Interviewer: The target is the histidine-containing phosphotransfer protein from Mesangiospermae.

Target sequence: MESDRLQKLYIDFASVVFREGFLDNQYTQLQQLQDESEPKFVLQVGTLFLEDSGKLINGLRSILDQQDVDFEKLDACVRKLMGSSASIGARRVKNVCMAFHNSCKKGSKEGCLKCLQQVAQEYLLVKRKLETLFKLETQILAAGGSVPLLSQ

Starting binder: DEKREVLSLILTLLYFMMFGDVENPVDDLEEFLDRFPKLSKEAKKIYIKQAERLLELMEKQVAKSENREDYKEAFEVAKEILKISKKILEEEEE

In silico complex, binder last:
């Protein structure tokens, strides 16, 4: 009853998140590792992603604030963010990281600064979407329901 | 907390498998070898169980990939990491 209402709300919200490209099917693949013994697996991995990605973005900002930019160090940081974004299904963040990586290879500080602004913006957007999903997942579990496996 | 550490190692393994061609795998292996042995036996068993499930899911993705060769090398390294983790646990149980 309450869990059914929450599950429908979760599915409806998630469908918008997927349609707008904030998450892709990799998020659904992670849900397959979630079960009765680990009912919060995706929430826990997603929370770790948000924490680590926030630190990585601050690190990118610090590297780009240097008078002499170390593009190799910058690119290593970008590649870590790109990988973790892909792993959780954060498609928009991953796509900006791909452009950011290309700017690092070119040694273009101006290109990297543009990509930094874009990735920080996309990170905050997907962070809000994930936090809403996790809140709904927590409410579903508290109501005695199970988190639905999302479909494309 | 050991549960958080296990999840972090799983995310690192997933990241490695998806971007092995982009990342230096030696650094990822060195990080694993520094962190995994420090886990309790119970946490090691949880990691191994989760890593086995992850490899099974990724095997399906590798089979569907247009860039199957790119994924093969990363996937084989991930299987070696799992093999190493099992050997470490085995030696502790002796």
């Amino acid at each position: 009853m309450e869990s059914d209402r929450l599950q429908k709300l979760y599915i409806d919200f998630a469908s918008v998140v997927f349609r707008e490209g904030f998450l892709d099917n990799q998020y659904t693949q992670l849900q397959q590792l979630q079960d009765e013994s680990e009912p919060k697996f995706v929430l826990q991995v997603g929370t770790l992603f948000l924490e680590d990605s926030g630190k990585l973005i601050n690190g990118l900002r610090s590297i780009l604030d240097q008078q002499d930019v170390d593009f190799e160090k910058l690119d290593a940081c970008v590649r870590k963010l790109m990988g973790s974004s892909a792993s959780i299904g954060a498609r928009r963040v991953k796509n900006v990281c791909m452009a950011f990586h290309n700017s690092c290879k070119k040694g273009s500080k101006e290109g990297c600064l543009k990509c930094l602004q874009q990735v920080a913006q996309e990170y905050l957007l997907v962070k809000r979407k994930l936090e809403t999903l996790f809140k709904l997942e927590t409410q579903i579990l508290a109501a005695g329901g199970s988190v639905p496996l999302l479909s494309q | 907390d050991e549960k958080r550490e296990v999840l972090s190692l799983i995310l690192t393994l997933l990241y490695f498998m998806m971007f092995g061609d982009v990342e230096n795998p030696v650094d990822d292996l060195e990080e694993f070898l520094d962190r995994f042995p420090k886990l309790s036996k119970e946490a090691k068993k949880i990691y191994i169980k989760q890593a086995e499930r992850l490899l099974e899911l990724m095997e399906k993705q590798v089979a569907k990939s247009e860039n199957r060769e790119d994924y093969k090398e990363a996937f084989e390294v991930a299987k070696e990491i799992l093999k190493i983790s099992k050997k470490i646990l085995e030696e502790e149980e002796e």

Designer: Every structure and outcome here is computed; none is measured.

Interviewer: The first trial makes R4K and L7E in binder helix 1. Is that a stronger or a weaker candidate?

Designer: Far weaker, the prediction says. At the start, R4 lies against target L48 and forms a salt bridge with E51, while L7 rests on target F41 and Q44. The variant has no reliable modelled placement. Lysine keeps the positive charge, so the likelier culprit is glutamate on a hydrophobic patch. The starting design remains the current lead.

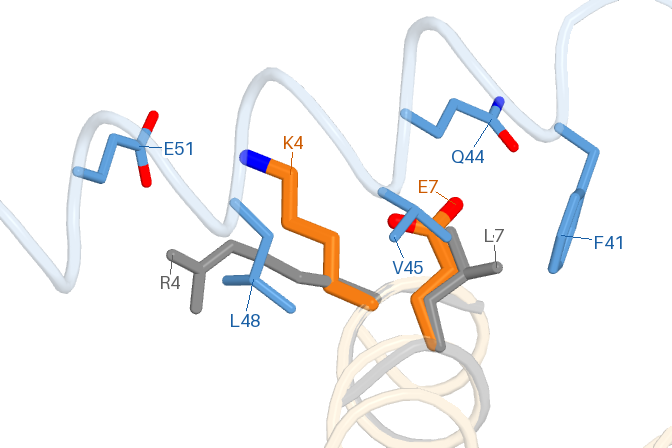
L7E and R4K, overlaid on the earlier pose near target F41, L48 and E51, with old side chains gray, new ones orange and target residues blue. These views use one predicted model apiece and draw its polar contacts as dashes; the text follows the consensus of the predictions, so the two can differ.

Interviewer: Do Y15T in helix 1 and Q50I in helix 3 improve affinity?

Designer: Yes, predicted affinity improves. Y15 touches target G83; the smaller threonine keeps that contact and hydrogen bonds to target S87. Q50 only grazes the target, whereas isoleucine settles against its F41, a suitable nonpolar partner. Binder L54 also gains contact with target L33. Either edit could be responsible, and both enter the current lead.

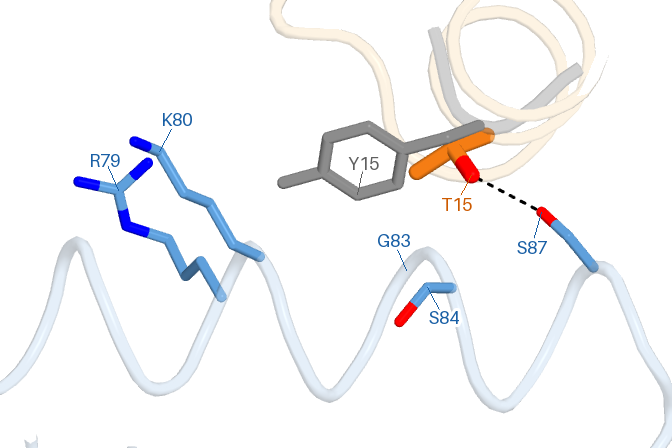
Y15T with target G83, S84 and S87.

Interviewer: Do L11I in helix 1 and L57Y in helix 3 make the association less stable?

Designer: Yes, it is predicted to be less stable. Position 11 trades target F49 for L48 while keeping V45. Position 57 leaves target Q32 and L33 to hydrogen bond with Q29, and binder K3 loses its salt bridge to target E38. Giving up the hydrophobic L33 contact may contribute. Neither edit stays.

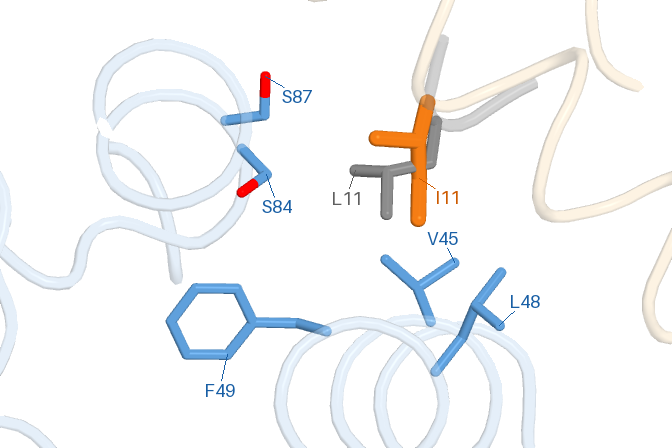
L11I with target V45, L48 and F49.

Interviewer: I need a binder at least as good as the current lead. Do I46R and R53K, in helix 3, clear that bar?

Designer: Yes, and the prediction puts them above it. I46 hardly reaches target E38, but the long, positive arginine forms a salt bridge with it, as binder K3's bridge disappears. Binder I50 now touches E38 too. K53 keeps arginine's contact with target L33 and bridge to D35, losing the hydrogen bond to L33's backbone. Both edits carry forward.

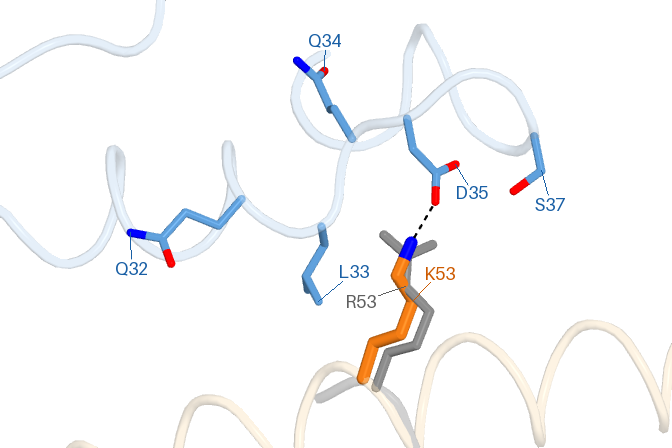
R53K with target L33 and D35.

Interviewer: Do L7R and L57Y improve or worsen binding?

Designer: They greatly worsen predicted binding. R7 gains a salt bridge to target E38 and a hydrogen bond to Q44, but abandons F41 and V45. Y57 again leaves target L33, and binder M18 loses target A86. The new polar contacts apparently cannot replace the hydrophobic ones, so the current lead stands.

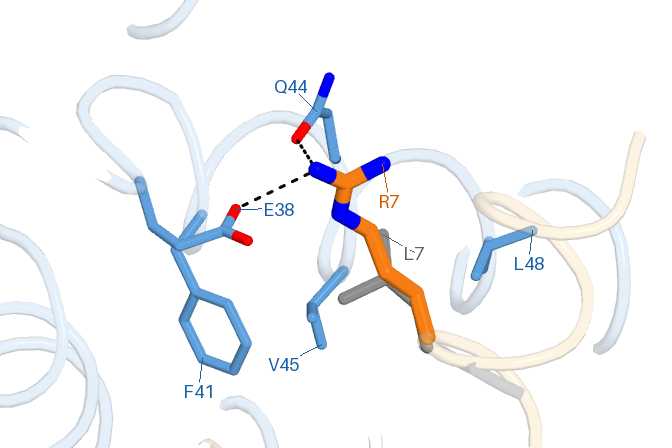
L7R with target E38, F41, Q44 and V45.

Interviewer: Does T15L alone make a better or a worse binder?

Designer: A worse one, as modelled, so threonine stays. Both side chains touch target G83, and binder Q61 even gains a hydrogen bond to target Q29, so the contacts don't explain the drop. Perhaps this spot prefers something small with a hydroxyl.

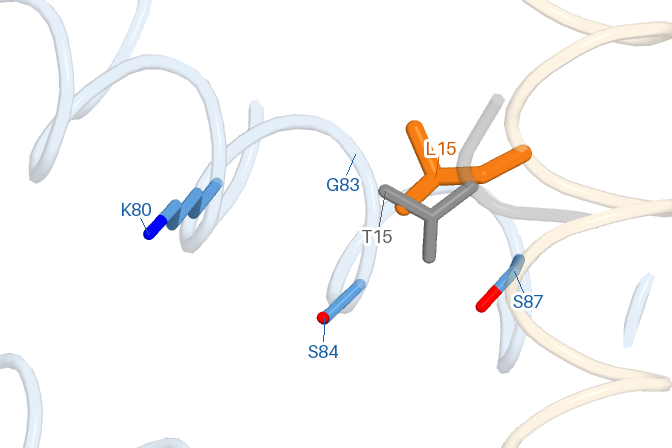
T15L with target G83, S84 and S87.

Interviewer: Would L11I with L57R be a stronger or a weaker candidate?

Designer: Neither; it is predicted to be equivalent. I11 meets target V45 and S87, which L11 only brushes in the current lead. R57 loses target L33 but hydrogen bonds to Q32, and binder T15 bonds to the backbone of target G83. Gains may offset losses; evidently losing this L33 contact is not always costly. Neither edit is kept.

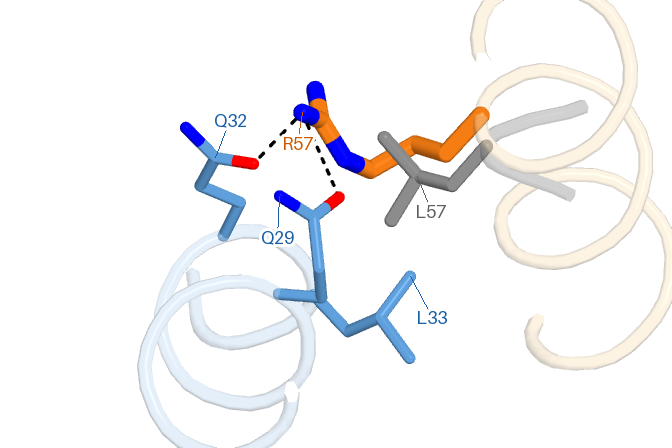
L57R with target Q29, Q32 and L33.

Interviewer: Does I10V, in helix 1, improve affinity?

Designer: No, predicted affinity is steady. Valine is a carbon smaller but still reaches target F41, which seems to suffice. The current lead keeps isoleucine.

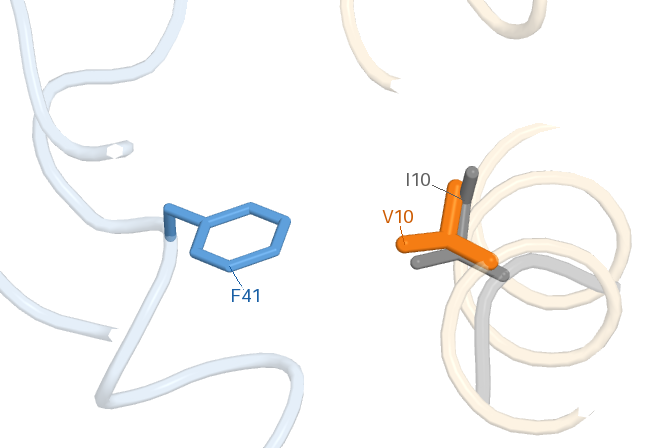
I10V with target F41.

Interviewer: Do L7F and L14P, in helix 1, make the association less stable?

Designer: No, modelled stability is about the same. F7 retains target F41, Q44 and V45 and adds E38, consistent with a hydrophobic preference here. P14 largely withdraws from target S87, while binder L11 gains contact and a backbone hydrogen bond there. Proline usually strains helices, so it could be masking a gain. Both are set aside.

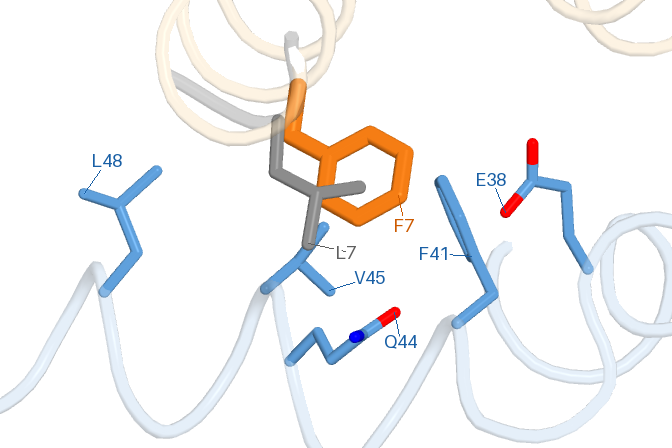
L7F with target E38, F41, Q44 and V45.

Interviewer: Is the reversal K53R at least as good as the current lead?

Designer: Yes, it matches it in the prediction. Arginine keeps the target L33 contact and D35 salt bridge, adding hydrogen bonds to the backbone of Q32 and L33 without clear benefit. Either positive residue seems to serve, which suggests I46R drove the earlier gain. Lysine stays.

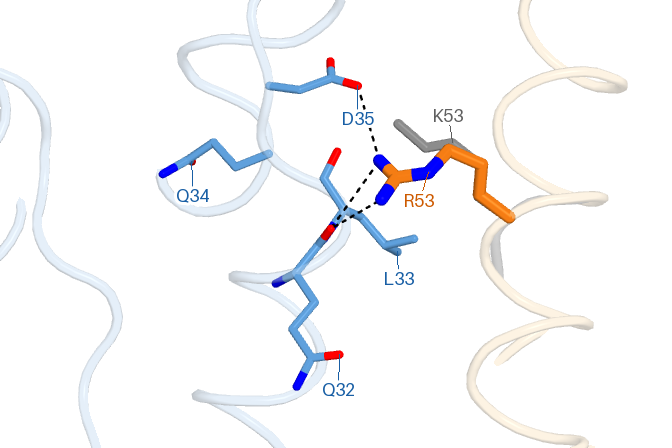
K53R with target Q32, L33 and D35.

Interviewer: Does F19L, in helix 1, improve or worsen binding?

Designer: It improves predicted binding. Phenylalanine touches target M82 and G83, and leucine here touches only G83, but binder D21 gains a salt bridge to target R79. The smaller side chain may let this end of the helix sit more comfortably. L19 joins the current lead.

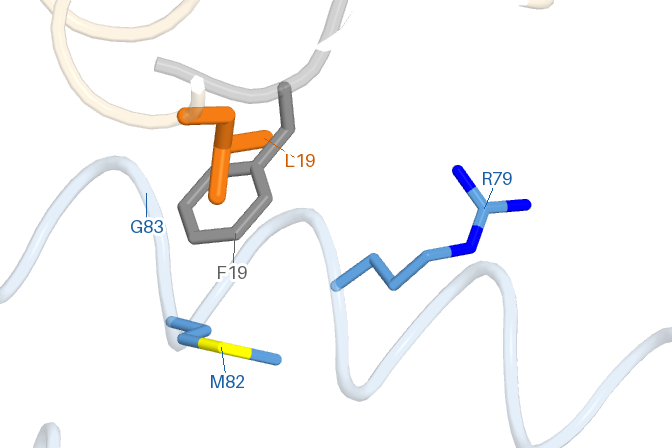
F19L with target R79, M82 and G83.

Interviewer: Do L14I and I50V make a better or a worse binder?

Designer: A worse one, by prediction. I14 still meets target S87, and V50 still meets target E38 and F41. However, binder T15 swaps its S87 hydrogen bonds for bonding to target G83's backbone, and binder M18 loses S87. The pair doesn't show which edit is responsible, and both are dropped.

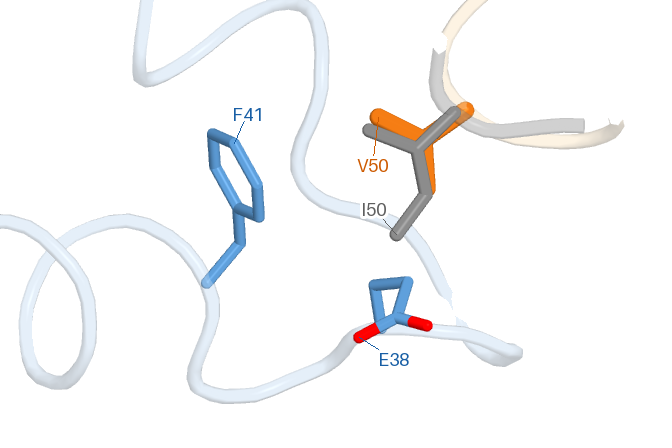
I50V with target E38 and F41.

Interviewer: Is I50V alone a stronger or a weaker candidate?

Designer: Weaker, the model suggests. Valine keeps target F41 but loses E38, while binder I10 loses F41 and binder L54 loses target L33. Isoleucine's extra carbon may support the surrounding packing, so it stays. This edit could explain the previous drop without L14I.

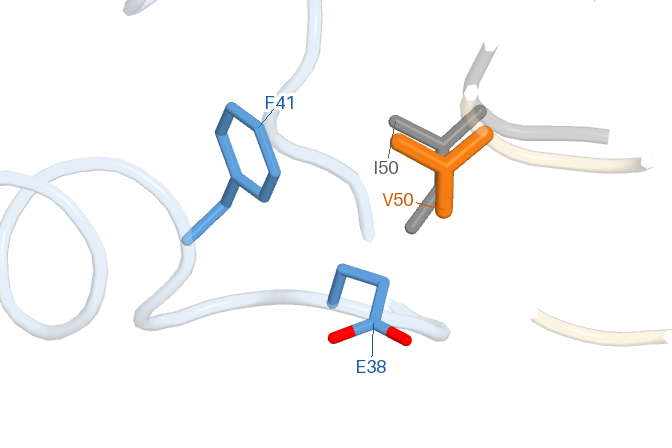
I50V on its own with target E38 and F41.

Interviewer: Do L14N, T15Y and, in helix 3, Q61H improve affinity?

Designer: No, predicted affinity drops. N14 trades packing against target S87 for hydrogen bonds to Q26 and S87's backbone. Y15 loses target S84 and threonine's side-chain bond to S87, and H61 loses the hydrogen bond to target Q29. Binder M18's contacts with A86 and S87 go, as does D21's salt bridge. Bulk at 15 is again a suspect, though not isolated. None is kept.

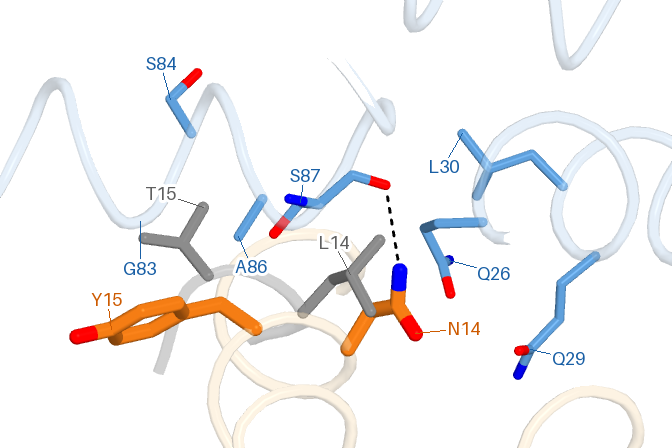
T15Y and L14N with target Q26, G83, S84 and S87.

Interviewer: Do R4K and M17F in helix 1, with K49R in helix 3, make the association less stable?

Designer: No, it is predicted to become more stable. K4 preserves the contacts with target L48 and E51, further implicating L7E in the first trial. Position 17 has no consistent target contact either way. R49 replaces a hydrogen bond to target S37 with a salt bridge to E38, and binder Q61 gains a hydrogen bond to target Q26. The new charge pair is a plausible cause, but all three edits enter the current lead together.

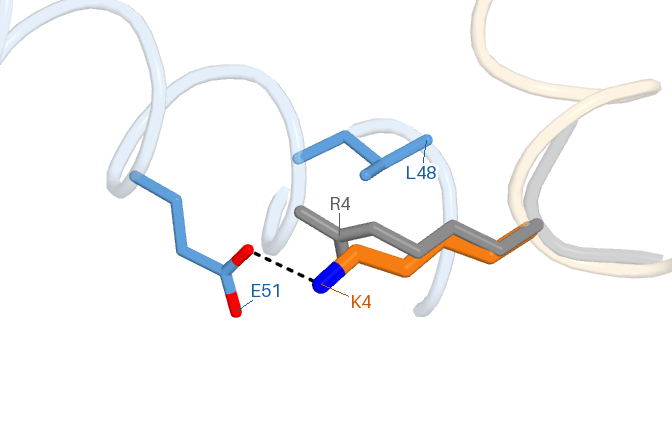
R4K with target L48 and E51.

Interviewer: Is the variant with M18Q in helix 1 and E31D in helix 2 at least as good as the current lead?

Designer: Yes, it is predicted to match it. Glutamine, similar in size to methionine, keeps target A86 and S87 but loses Q26. Binder L57 shifts from target L33 toward Q29. Position 31 makes no lasting target contact with either acid. The current lead is unchanged.

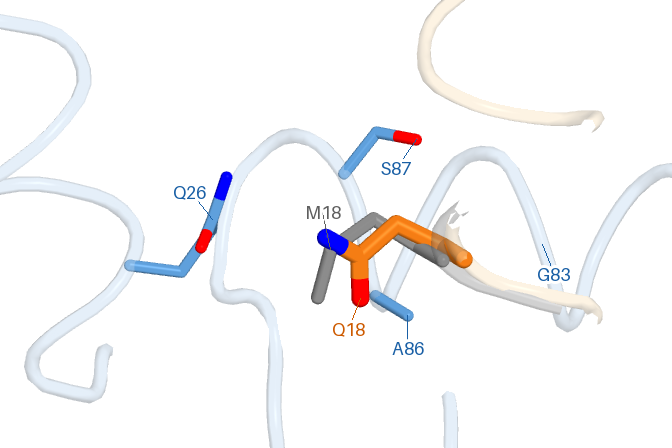
M18Q with target Q26, A86 and S87.

Interviewer: Do the loop edits E23N and N24K improve or worsen binding?

Designer: Neither; the prediction looks neutral. E23 has no steady partner in the current lead, and N23 only skims target R79. N24's faint contact with R79 vanishes with lysine. These positions seem peripheral, and neither edit is kept.

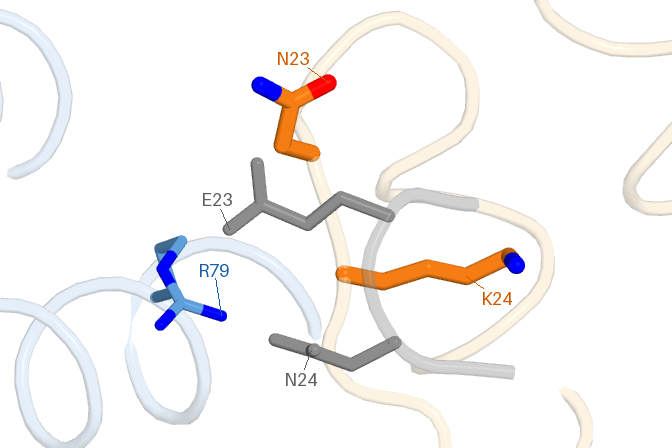
E23N and N24K with target R79.

Interviewer: Which design is best overall?

Designer: The one carrying R4K, Y15T, M17F, F19L, I46R, K49R, Q50I and R53K. It is predicted to bind far better than the start, with a confidently modelled interface.

Final binder: DEKKEVLSLILTLLTFFMLGDVENPVDDLEEFLDRFPKLSKEAKKRYIRIAEKLLELMEKQVAKSENREDYKEAFEVAKEILKISKKILEEEEE

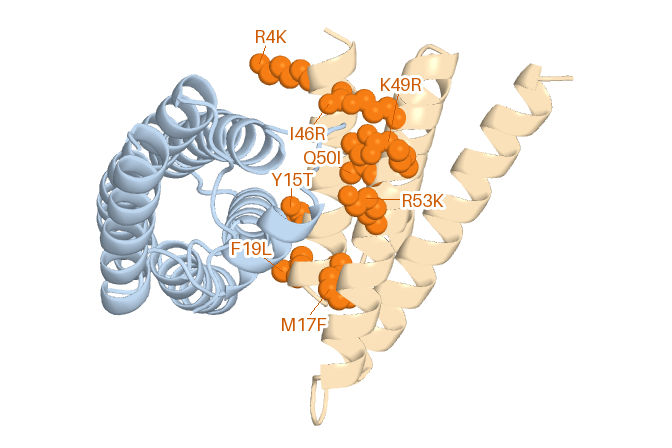
The final complex, with the target pale blue, the binder pale orange and side chains that differ from the start as orange spheres.

Interviewer: What does this target want from a binder?

Designer: The predictions favor hydrophobic side chains around target F41 and L48, supplied by binder L7, I10, L11 and I50, with L54 and L57 covering target L33. Along target G83 to S87, they favor small, hydrogen-bonding threonine at binder 15 and leucine over phenylalanine at 19, supported by L14 and M18. Positive side chains suit the acidic residues: binder 4 pairs with target E51, 46 and 49 with E38, and 53 with D35.

They argue against larger residues at 15 and shrinking I50 to valine. Charge at 7 and tyrosine at 57 also look unfavorable, though each appears only alongside other edits. Extra hydrogen bonds alone do not reliably improve predicted binding.